# A nanobody against a thioredoxin-like protein

The surface this nanobody covers is mostly loops, bordered by helix and strand residues. It offers aromatic rings, exposed backbone, and an aspartate near an arginine. The target is a thioredoxin-like fold domain-containing protein from Hyphomicrobiales.

Target sequence: MCAALLLAGAIGSARAAELLYVHDTGCPYCRAFDEQVRPAYGKTPEGRRAPLRQVEFRSTDLAAFALKRPVRYTPTFILVEGGTEIGRIEGFPGDEFFWSRLGQLLESVP

Starting nanobody: QVQLVESGGGLVQPGGSLRLSCAASGITGGIETMGWYRQAPGKQRELVARSTYSGPDEYADSVKGRFTISRDNDKSTVYLQMNSLKPEDTAVYYCNIRDLDPVAGSYRDSWGQGTQVTVSS

Predicted starting complex, target first:
Amino acid sequence: MCAALLLAGAIGSARAAELLYVHDTGCPYCRAFDEQVRPAYGKTPEGRRAPLRQVEFRSTDLAAFALKRPVRYTPTFILVEGGTEIGRIEGFPGDEFFWSRLGQLLESVP
Amino acid sequence: QVQLVESGGGLVQPGGSLRLSCAASGITGGIETMGWYRQAPGKQRELVARSTYSGPDEYADSVKGRFTISRDNDKSTVYLQMNSLKPEDTAVYYCNIRDLDPVAGSYRDSWGQGTQVTVSS
Repeated sequence: MCAALLLAGAIGSARAAELLYVHDTGCPYCRAFDEQVRPAYGKTPEGRRAPLRQVEFRSTDLAAFALKRPVRYTPTFILVEGGTEIGRIEGFPGDEFFWSRLGQLLESVP
Repeated sequence: QVQLVESGGGLVQPGGSLRLSCAASGITGGIETMGWYRQAPGKQRELVARSTYSGPDEYADSVKGRFTISRDNDKSTVYLQMNSLKPEDTAVYYCNIRDLDPVAGSYRDSWGQGTQVTVSS
């Protein structure tokens, strides 16, 4: 039991999956996502597996993550595990596109 | 793809003037903002001037009254007129454009490669 306490911090931090939502005020496609997907996202199996975390475009908060490349588009959705990018969805042309791409990304995570 | 080409940088004496240009190609949607940023050695990139369609032009406090942003819509070009230059204005100056791509559903952020401005006594 004492050894399990020493490992708890490593387990929690190394295994966390998140979907980073890179947002910009005034972006109409961010507004579309906020209206079409975001209200129900946390209630879906995908949303429970990869909780949504909003990060503002050009904010220093992105520096906490190991990204494969800079963010050049909003919205951008970045699946991270333990702070490391697994993959991303650049843009939101509609909700069907978003769910299809997110499903593909989640299948690539063991 | 958007390509941005900056020009007009160089070496100038204090009190001098320079005019930066940024020519854009590959713009397919509406341009929301066009602007200039600068980065001095060891410092973060900072806004210098921004032109928007929905409000007045924005300037950093340190350049107000000395710098003027303008655009030529026919040439897809943004300019920065820099007057009364000071050694503190020495930096790499970057052009930035934000535009809409409705097919991709994205608000795109594009940067030039930068042009050096050096103001030395």

All structures and binding changes here come from prediction, not measurement. Numbering is sequential along each chain and follows no antibody scheme.

The nanobody engages mainly through CDR3, its third binding loop, whose backbone hydrogen-bonds to that of target Arg72, Thr74 and Phe92. Each variant mutates the current lead, initially the starting nanobody, and is compared with it.

## Arg98Lys, Ser106Met and Tyr107Met

In CDR3, Arg98 salt-bridges target Asp24, contacts target Phe57 and Thr74, and lies near target Arg58. Ser106 rests on target Tyr73, and Tyr107 on target Cys27. Once mutated, the binder is predicted to grip more tightly, and it becomes the current lead.

Lys98 keeps only the salt bridge, and some hydrogen bonds elsewhere disappear. However, Met106 adds target Glu90 and Gly91, while Met107 adds target Asp24 and Gly26. Flexible methionines may follow this surface better, though no mutation is isolated.

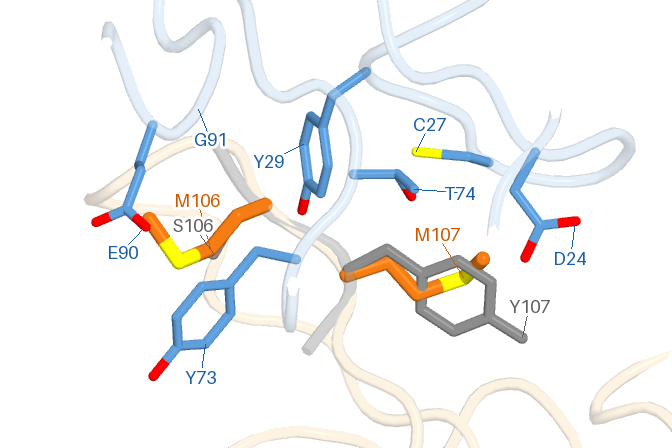
Tyr107Met and Ser106Met (old side chains gray, new orange) with target Asp24, Cys27, Tyr73 and Glu90 (blue). Throughout, dashed lines are the polar contacts of just the one model drawn; the text counts only contacts that most of the models share.

## Ala104Gly

CDR3's Ala104 grazes the target from Glu90 to Pro93. In this variant, the modelled association is far weaker, so the lead stands.

No reliable pose emerges. Glycine may loosen the loop in this particular sequence, but the contacts offer no clear explanation.

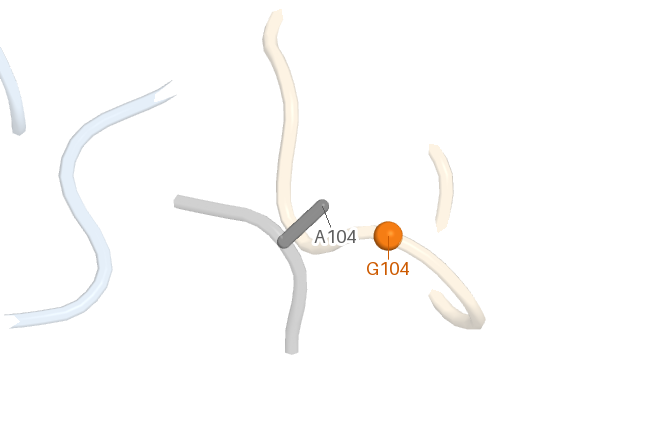
Ala104Gly, with the variant overlaid on the lead's pose.

## Leu100Asp, Arg108Asn and Asp109Val

Within CDR3, Leu100 lies against target Pro28 and Tyr29, and Arg108 against target Tyr73. Asp109 touches target Phe57 and salt-bridges target Arg58. Predicted binding after these mutations is weaker, and they are dropped.

Asp100 hydrogen-bonds to target Tyr29 but leaves the proline, Asn108 keeps its neighbour, and Val109 trades the salt bridge for a backbone bond to target Arg72. Lost nonpolar packing or lost charge pairing could be responsible.

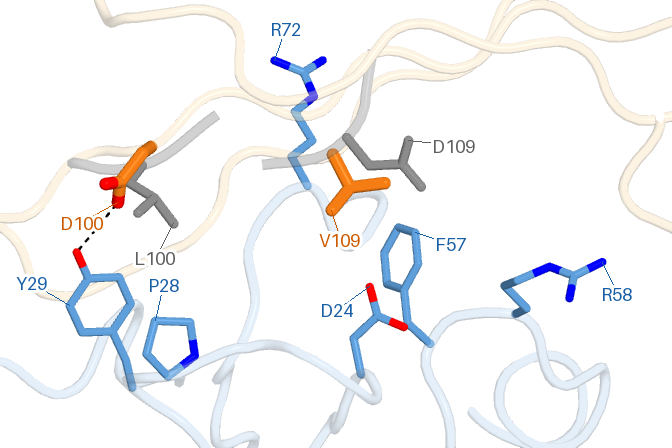
Asp109Val and Leu100Asp with target Pro28, Tyr29, Phe57 and Arg58.

## Asp101Leu

Asp101 in CDR3 only brushes target Tyr29. With leucine in place, the model suggests better binding, and the mutation is carried forward.

Leu101 lightly touches target Tyr29 and Tyr73. Such faint contacts explain little, though removing a charge beside aromatic rings may reduce the cost of shedding water.

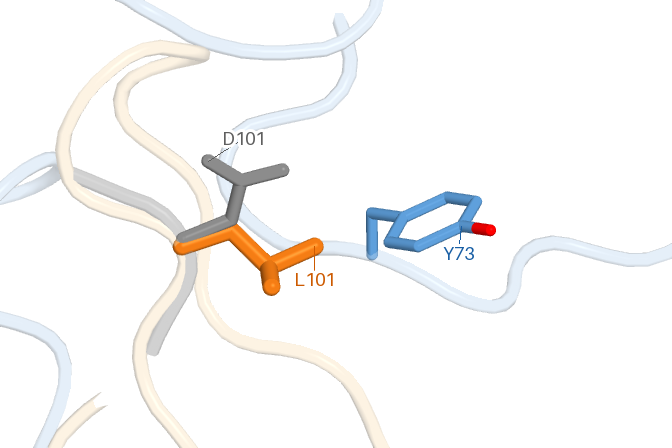
Asp101Leu with target Tyr73.

## Glu32Gln, Thr33Ser and Ala104Gly

In CDR1, Glu32 skims target Gly26 and Thr33 has no lasting contact, while Ala104 borders target Glu90 to Pro93. Once these change, the binder is expected to hold far more loosely, and the lead stays.

The complex cannot be placed confidently. Ala104Gly is a suspect, given its earlier result alone.

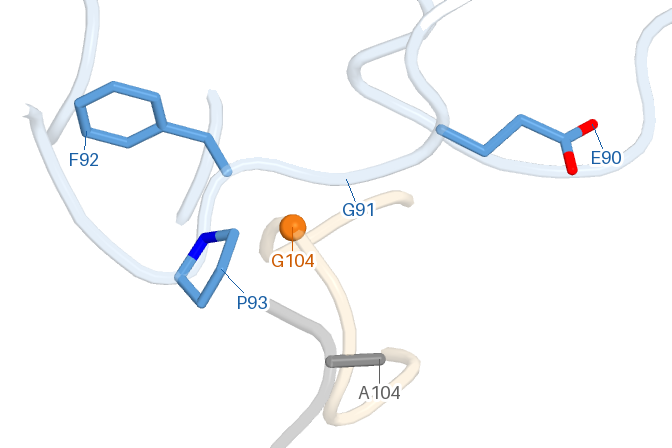
Ala104Gly overlaid on the lead's pose, with target Glu90 to Pro93.

## Leu101Asp, Ala104Val and Arg108Lys

Leu101 and Ala104 make their glancing contacts, and Arg108 leans on target Tyr73. In this variant, the computed interaction is far weaker, so nothing is kept.

There is no dependable structure to inspect, but reversing the favorable Asp101Leu probably contributes.

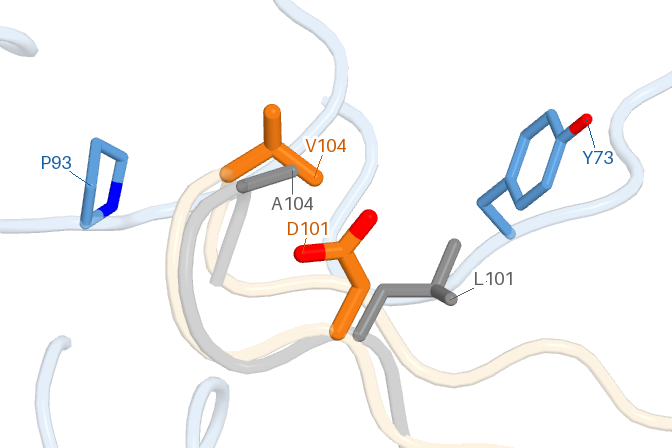
Ala104Val and Leu101Asp with target Tyr73 and Pro93.

## Thr52Tyr, Ala104Gly and Asp109Ile

CDR2's Thr52 has no steady partner, Ala104 skirts target Glu90 to Pro93, and Asp109 contacts target Phe57, Arg58 and Arg72. Predicted binding afterward is about the same, leaving the lead unchanged.

Ile109 loses the salt bridge but packs against target Phe57 and Arg72, while Tyr52 finds no partner. Gly104 is tolerated here, so either its cost depends on context or another mutation offsets it.

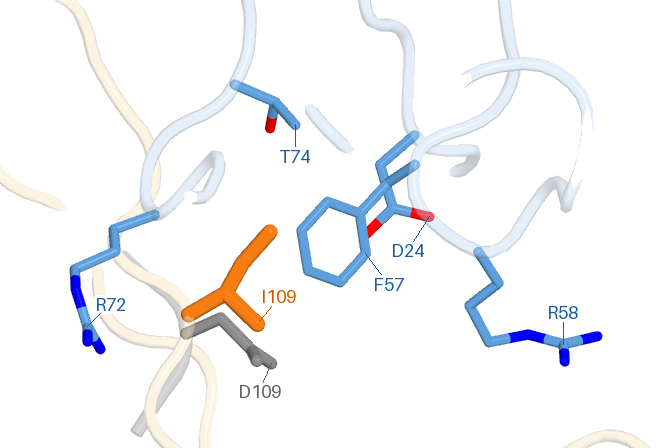
Asp109Ile with target Phe57, Arg58 and Arg72.

## Thr33Ser, Arg50Glu and Asp109Ile

Neither Thr33 nor CDR2's Arg50 touches the target steadily, whereas Asp109 pairs with target Arg58. With these mutations in place, the binder is predicted to bind better and becomes the current lead.

Glu50 now salt-bridges target Arg58, despite lying near the negative target Asp24. Ile109 nestles among target Phe57, Arg72 and Tyr73, and Ser33 stays unengaged. Plausibly, moving the charge pairing to CDR2 frees position 109 for nonpolar packing.

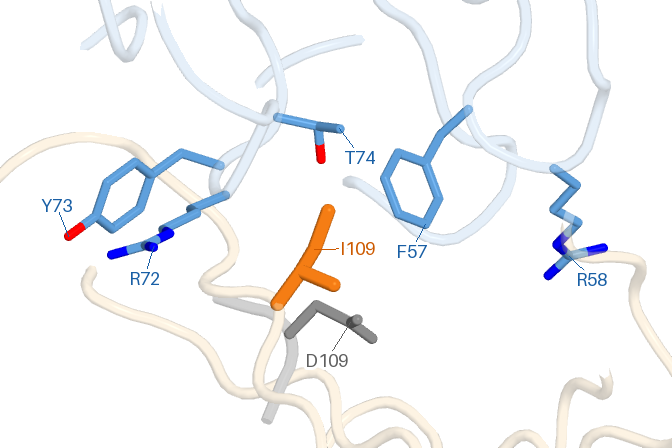
Asp109Ile with target Phe57, Arg58, Arg72 and Tyr73.

## Leu100Glu, Leu101Phe and Met107Leu

Leu100 covers target Pro28, Leu101 brushes target Tyr29 and Tyr73, and Met107 spans target Asp24, Gly26 and Cys27. Once they are replaced, the modelled grip is far looser, and the variant is discarded.

Glu100 abandons the proline to hydrogen-bond with target Tyr29, and Phe101 remains peripheral. Leu107 meets target Cys27 and Tyr29, perhaps lacking the reach of unbranched methionine.

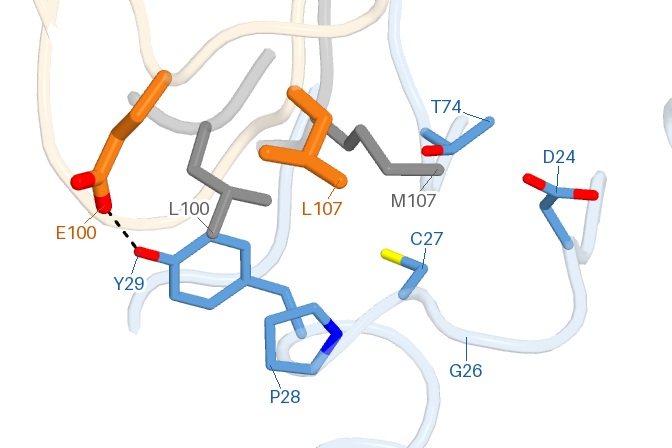
Met107Leu and Leu100Glu with target Asp24, Cys27, Pro28 and Tyr29.

## Leu101Phe, Gly105His and Met106Phe

Leu101 sits near both target tyrosines, CDR3's Gly105 bonds to the backbone of target Phe92, and Met106 covers target Tyr73, Glu90 and Gly91. In this variant, the predicted association is weaker, and the lead remains.

His105 keeps the backbone bond and adds packing against target Tyr29, Phe92 and Pro93, while Phe106 retains methionine's partners. Contacts alone do not explain the loss; the loop may favor glycine's backbone freedom.

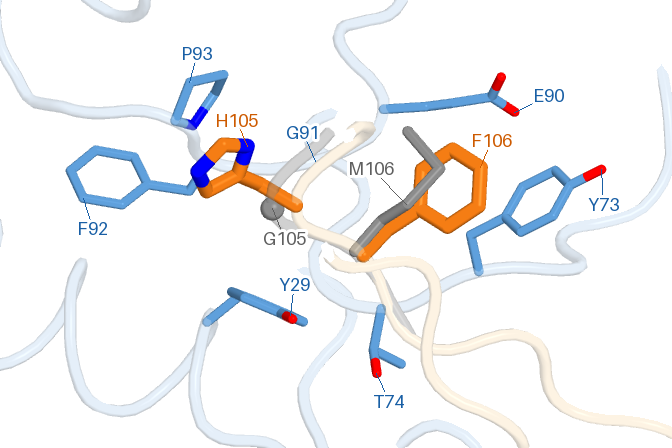
Gly105His and Met106Phe with target Tyr29, Tyr73, Phe92 and Pro93.

## Leu100Glu, Gly105Asn and Met106Leu

Leu100 meets target Pro28, Gly105 target Phe92, and Met106 target Tyr73, Glu90 and Gly91. Computed binding after the mutations is weaker, so none is retained.

Asn105 adds packing much as histidine does, but Leu106 loses target Glu90. Glu100 again exchanges target Pro28 for a hydrogen bond to target Tyr29, possibly a poor trade because water competes for polar groups.

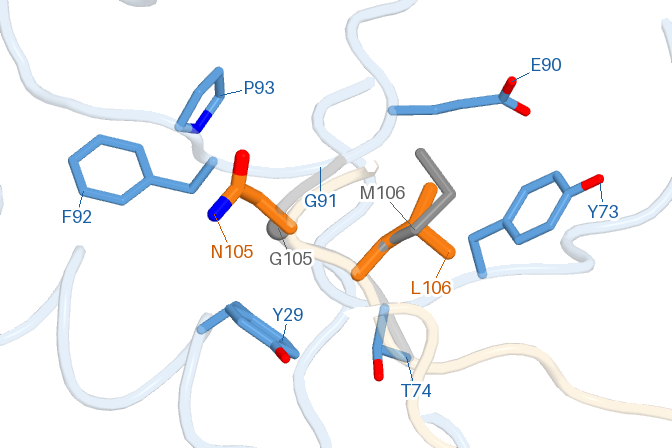
Gly105Asn and Met106Leu with target Tyr29, Tyr73, Glu90 and Phe92.

## Glu58Tyr, Leu101Ser and Ile109Tyr

The nanobody's Glu58, in CDR2, salt-bridges the target's Arg58. Leu101 grazes the target tyrosines, and Ile109 contacts target Phe57, Arg72 and Tyr73. With the replacements in place, the binder is expected to bind far worse and is set aside.

Tyr58 loses steady contact and Ser101 barely reaches the target. Tyr109 gains hydrogen bonds to target Asp24 and Thr74, which may not repay the lost salt bridge and leucine.

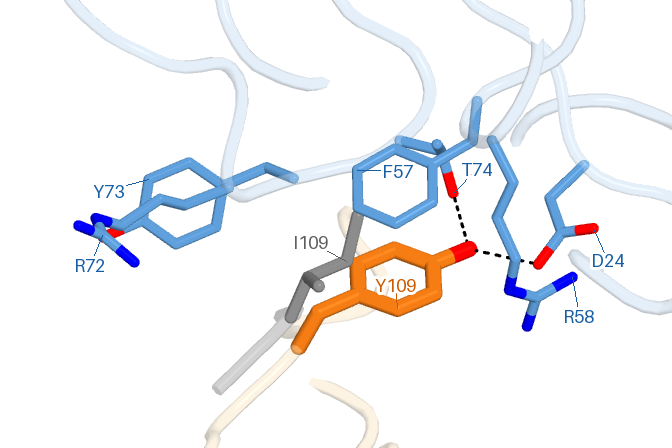
Ile109Tyr with target Asp24, Phe57, Tyr73 and Thr74.

## Val103Ile

CDR3's Val103 just reaches target Pro93. Once it becomes isoleucine, the binder is predicted to grip about as tightly, and valine stays.

Ile103 makes the same faint contact, suggesting that the extra carbon finds nothing to fill.

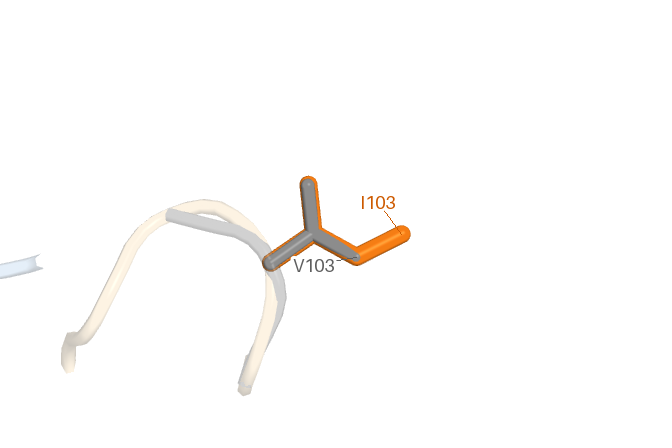
Val103Ile in close-up.

## Lys98Tyr, Gly105Trp and Ile109Gly

Lys98 pairs with target Asp24, Gly105 bonds to target Phe92, and Ile109 sits among target Phe57, Arg72 and Tyr73. In this variant, the modelled interaction is far weaker, so the lead holds.

No trustworthy pose results. Losing a salt bridge, removing packing and crowding the loop could each contribute.

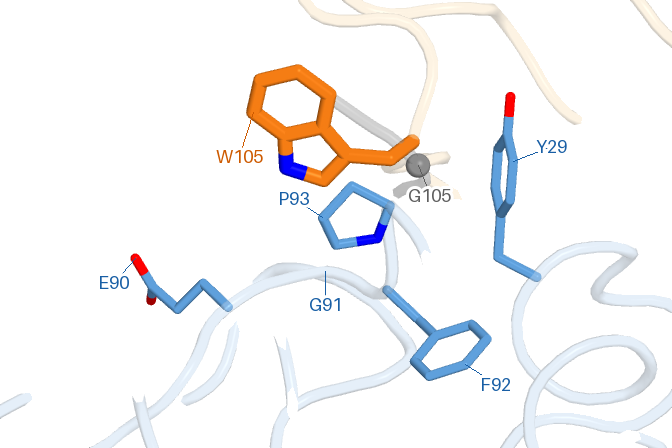
Gly105Trp with target Tyr29, Phe92 and Pro93.

## Leu100Val, Gly105Leu and Ile109Pro

Leu100 touches target Pro28, while Gly105 and Ile109 make backbone bonds to target Phe92 and Arg72, respectively. Predicted binding afterward is far weaker, and the mutations are dropped.

The binder's placement is uncertain. Proline restricts the backbone and lacks an amide hydrogen, so it may disrupt the pairing.

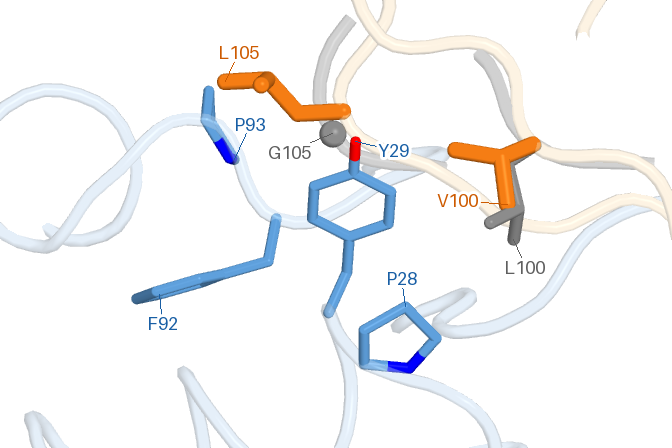
Gly105Leu and Leu100Val with target Pro28, Tyr29 and Phe92.

## Gly105Pro, Met107Trp and Arg108Tyr

Gly105 and Met107 hydrogen-bond to the target backbone at Phe92 and Thr74, and Arg108 rests on target Tyr73. With these mutations in place, the model indicates far worse binding, and the lead is kept.

Without a settled pose, one can only infer that proline and added bulk disturb this closely paired stretch.

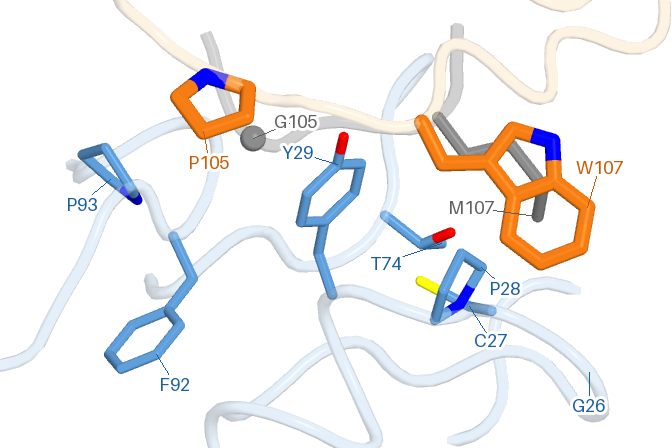
Met107Trp and Gly105Pro with target Cys27, Thr74 and Phe92.

## Pro102Lys, Gly105Leu and Met107Tyr

CDR3's Pro102 skims target Tyr29, Gly105 bonds to target Phe92, and Met107 covers target Asp24, Gly26 and Cys27. Once they change, the computed grip is far looser, and the variant is rejected.

No convincing arrangement appears. Replacing both proline and glycine may alter the loop's shape.

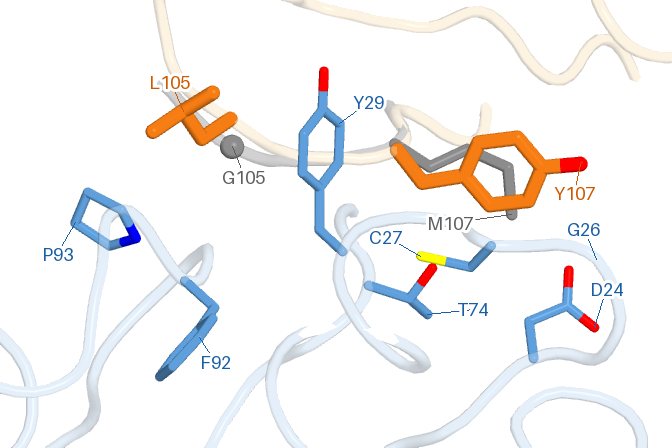
Met107Tyr and Gly105Leu with target Cys27, Tyr29, Thr74 and Phe92.

## Lys98Arg, Val103Gly and Met107Tyr

Lys98 contacts target Asp24 and Phe57, Val103 grazes target Pro93, and Met107 spans target Asp24, Gly26 and Cys27. In this variant, the predicted association is far weaker, so the lead stands.

Arg98 and Gly103 preserve their positions' contacts. Tyr107 loses target Asp24 but reaches target Pro28 and hydrogen-bonds to target Gly26. These shifts hardly explain so large a drop; added flexibility from Gly103 may contribute.

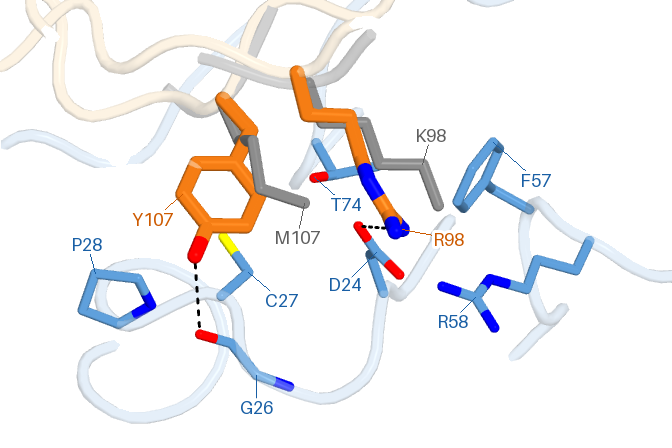
Met107Tyr and Lys98Arg with target Asp24, Gly26, Pro28 and Phe57.

## What this target wants

The best design carries Thr33Ser, Arg50Glu, Arg98Lys, Asp101Leu, Ser106Met, Tyr107Met and Asp109Ile. It is predicted to bind far better than the starting nanobody, with a confidently modelled interface.

Final nanobody: QVQLVESGGGLVQPGGSLRLSCAASGITGGIESMGWYRQAPGKQRELVAESTYSGPDEYADSVKGRFTISRDNDKSTVYLQMNSLKPEDTAVYYCNIKDLLPVAGMMRISWGQGTQVTVSS

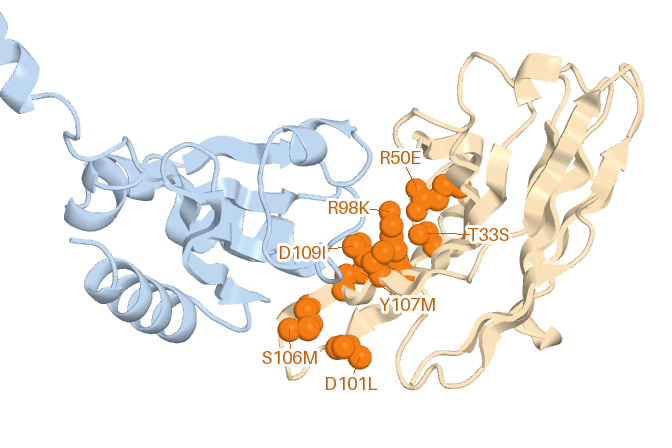
The final complex, with the target pale blue, the nanobody pale orange and side chains that differ from the start as orange spheres.

The predictions favor a CDR3 whose backbone at positions 105, 107 and 109 pairs with target Phe92, Thr74 and Arg72. Along it, they prefer glycine at 105, flexible methionines at 106 and 107, and isoleucine at 109 against target Phe57 and Tyr73. Leucine suits binder position 100, over target Pro28, and position 101, the only gain traced to a single mutation. The favored charges are Lys98 facing target Asp24, and binder Glu50 and Glu58 facing target Arg58.

The predictions argue against acidic residues at binder positions 100 and 101, any side chain at 105, rings at 107, and proline in the paired stretch. Ala104 is safest left alone. Most of these preferences come from combined mutations, so they are guides to what to test rather than proven individual effects.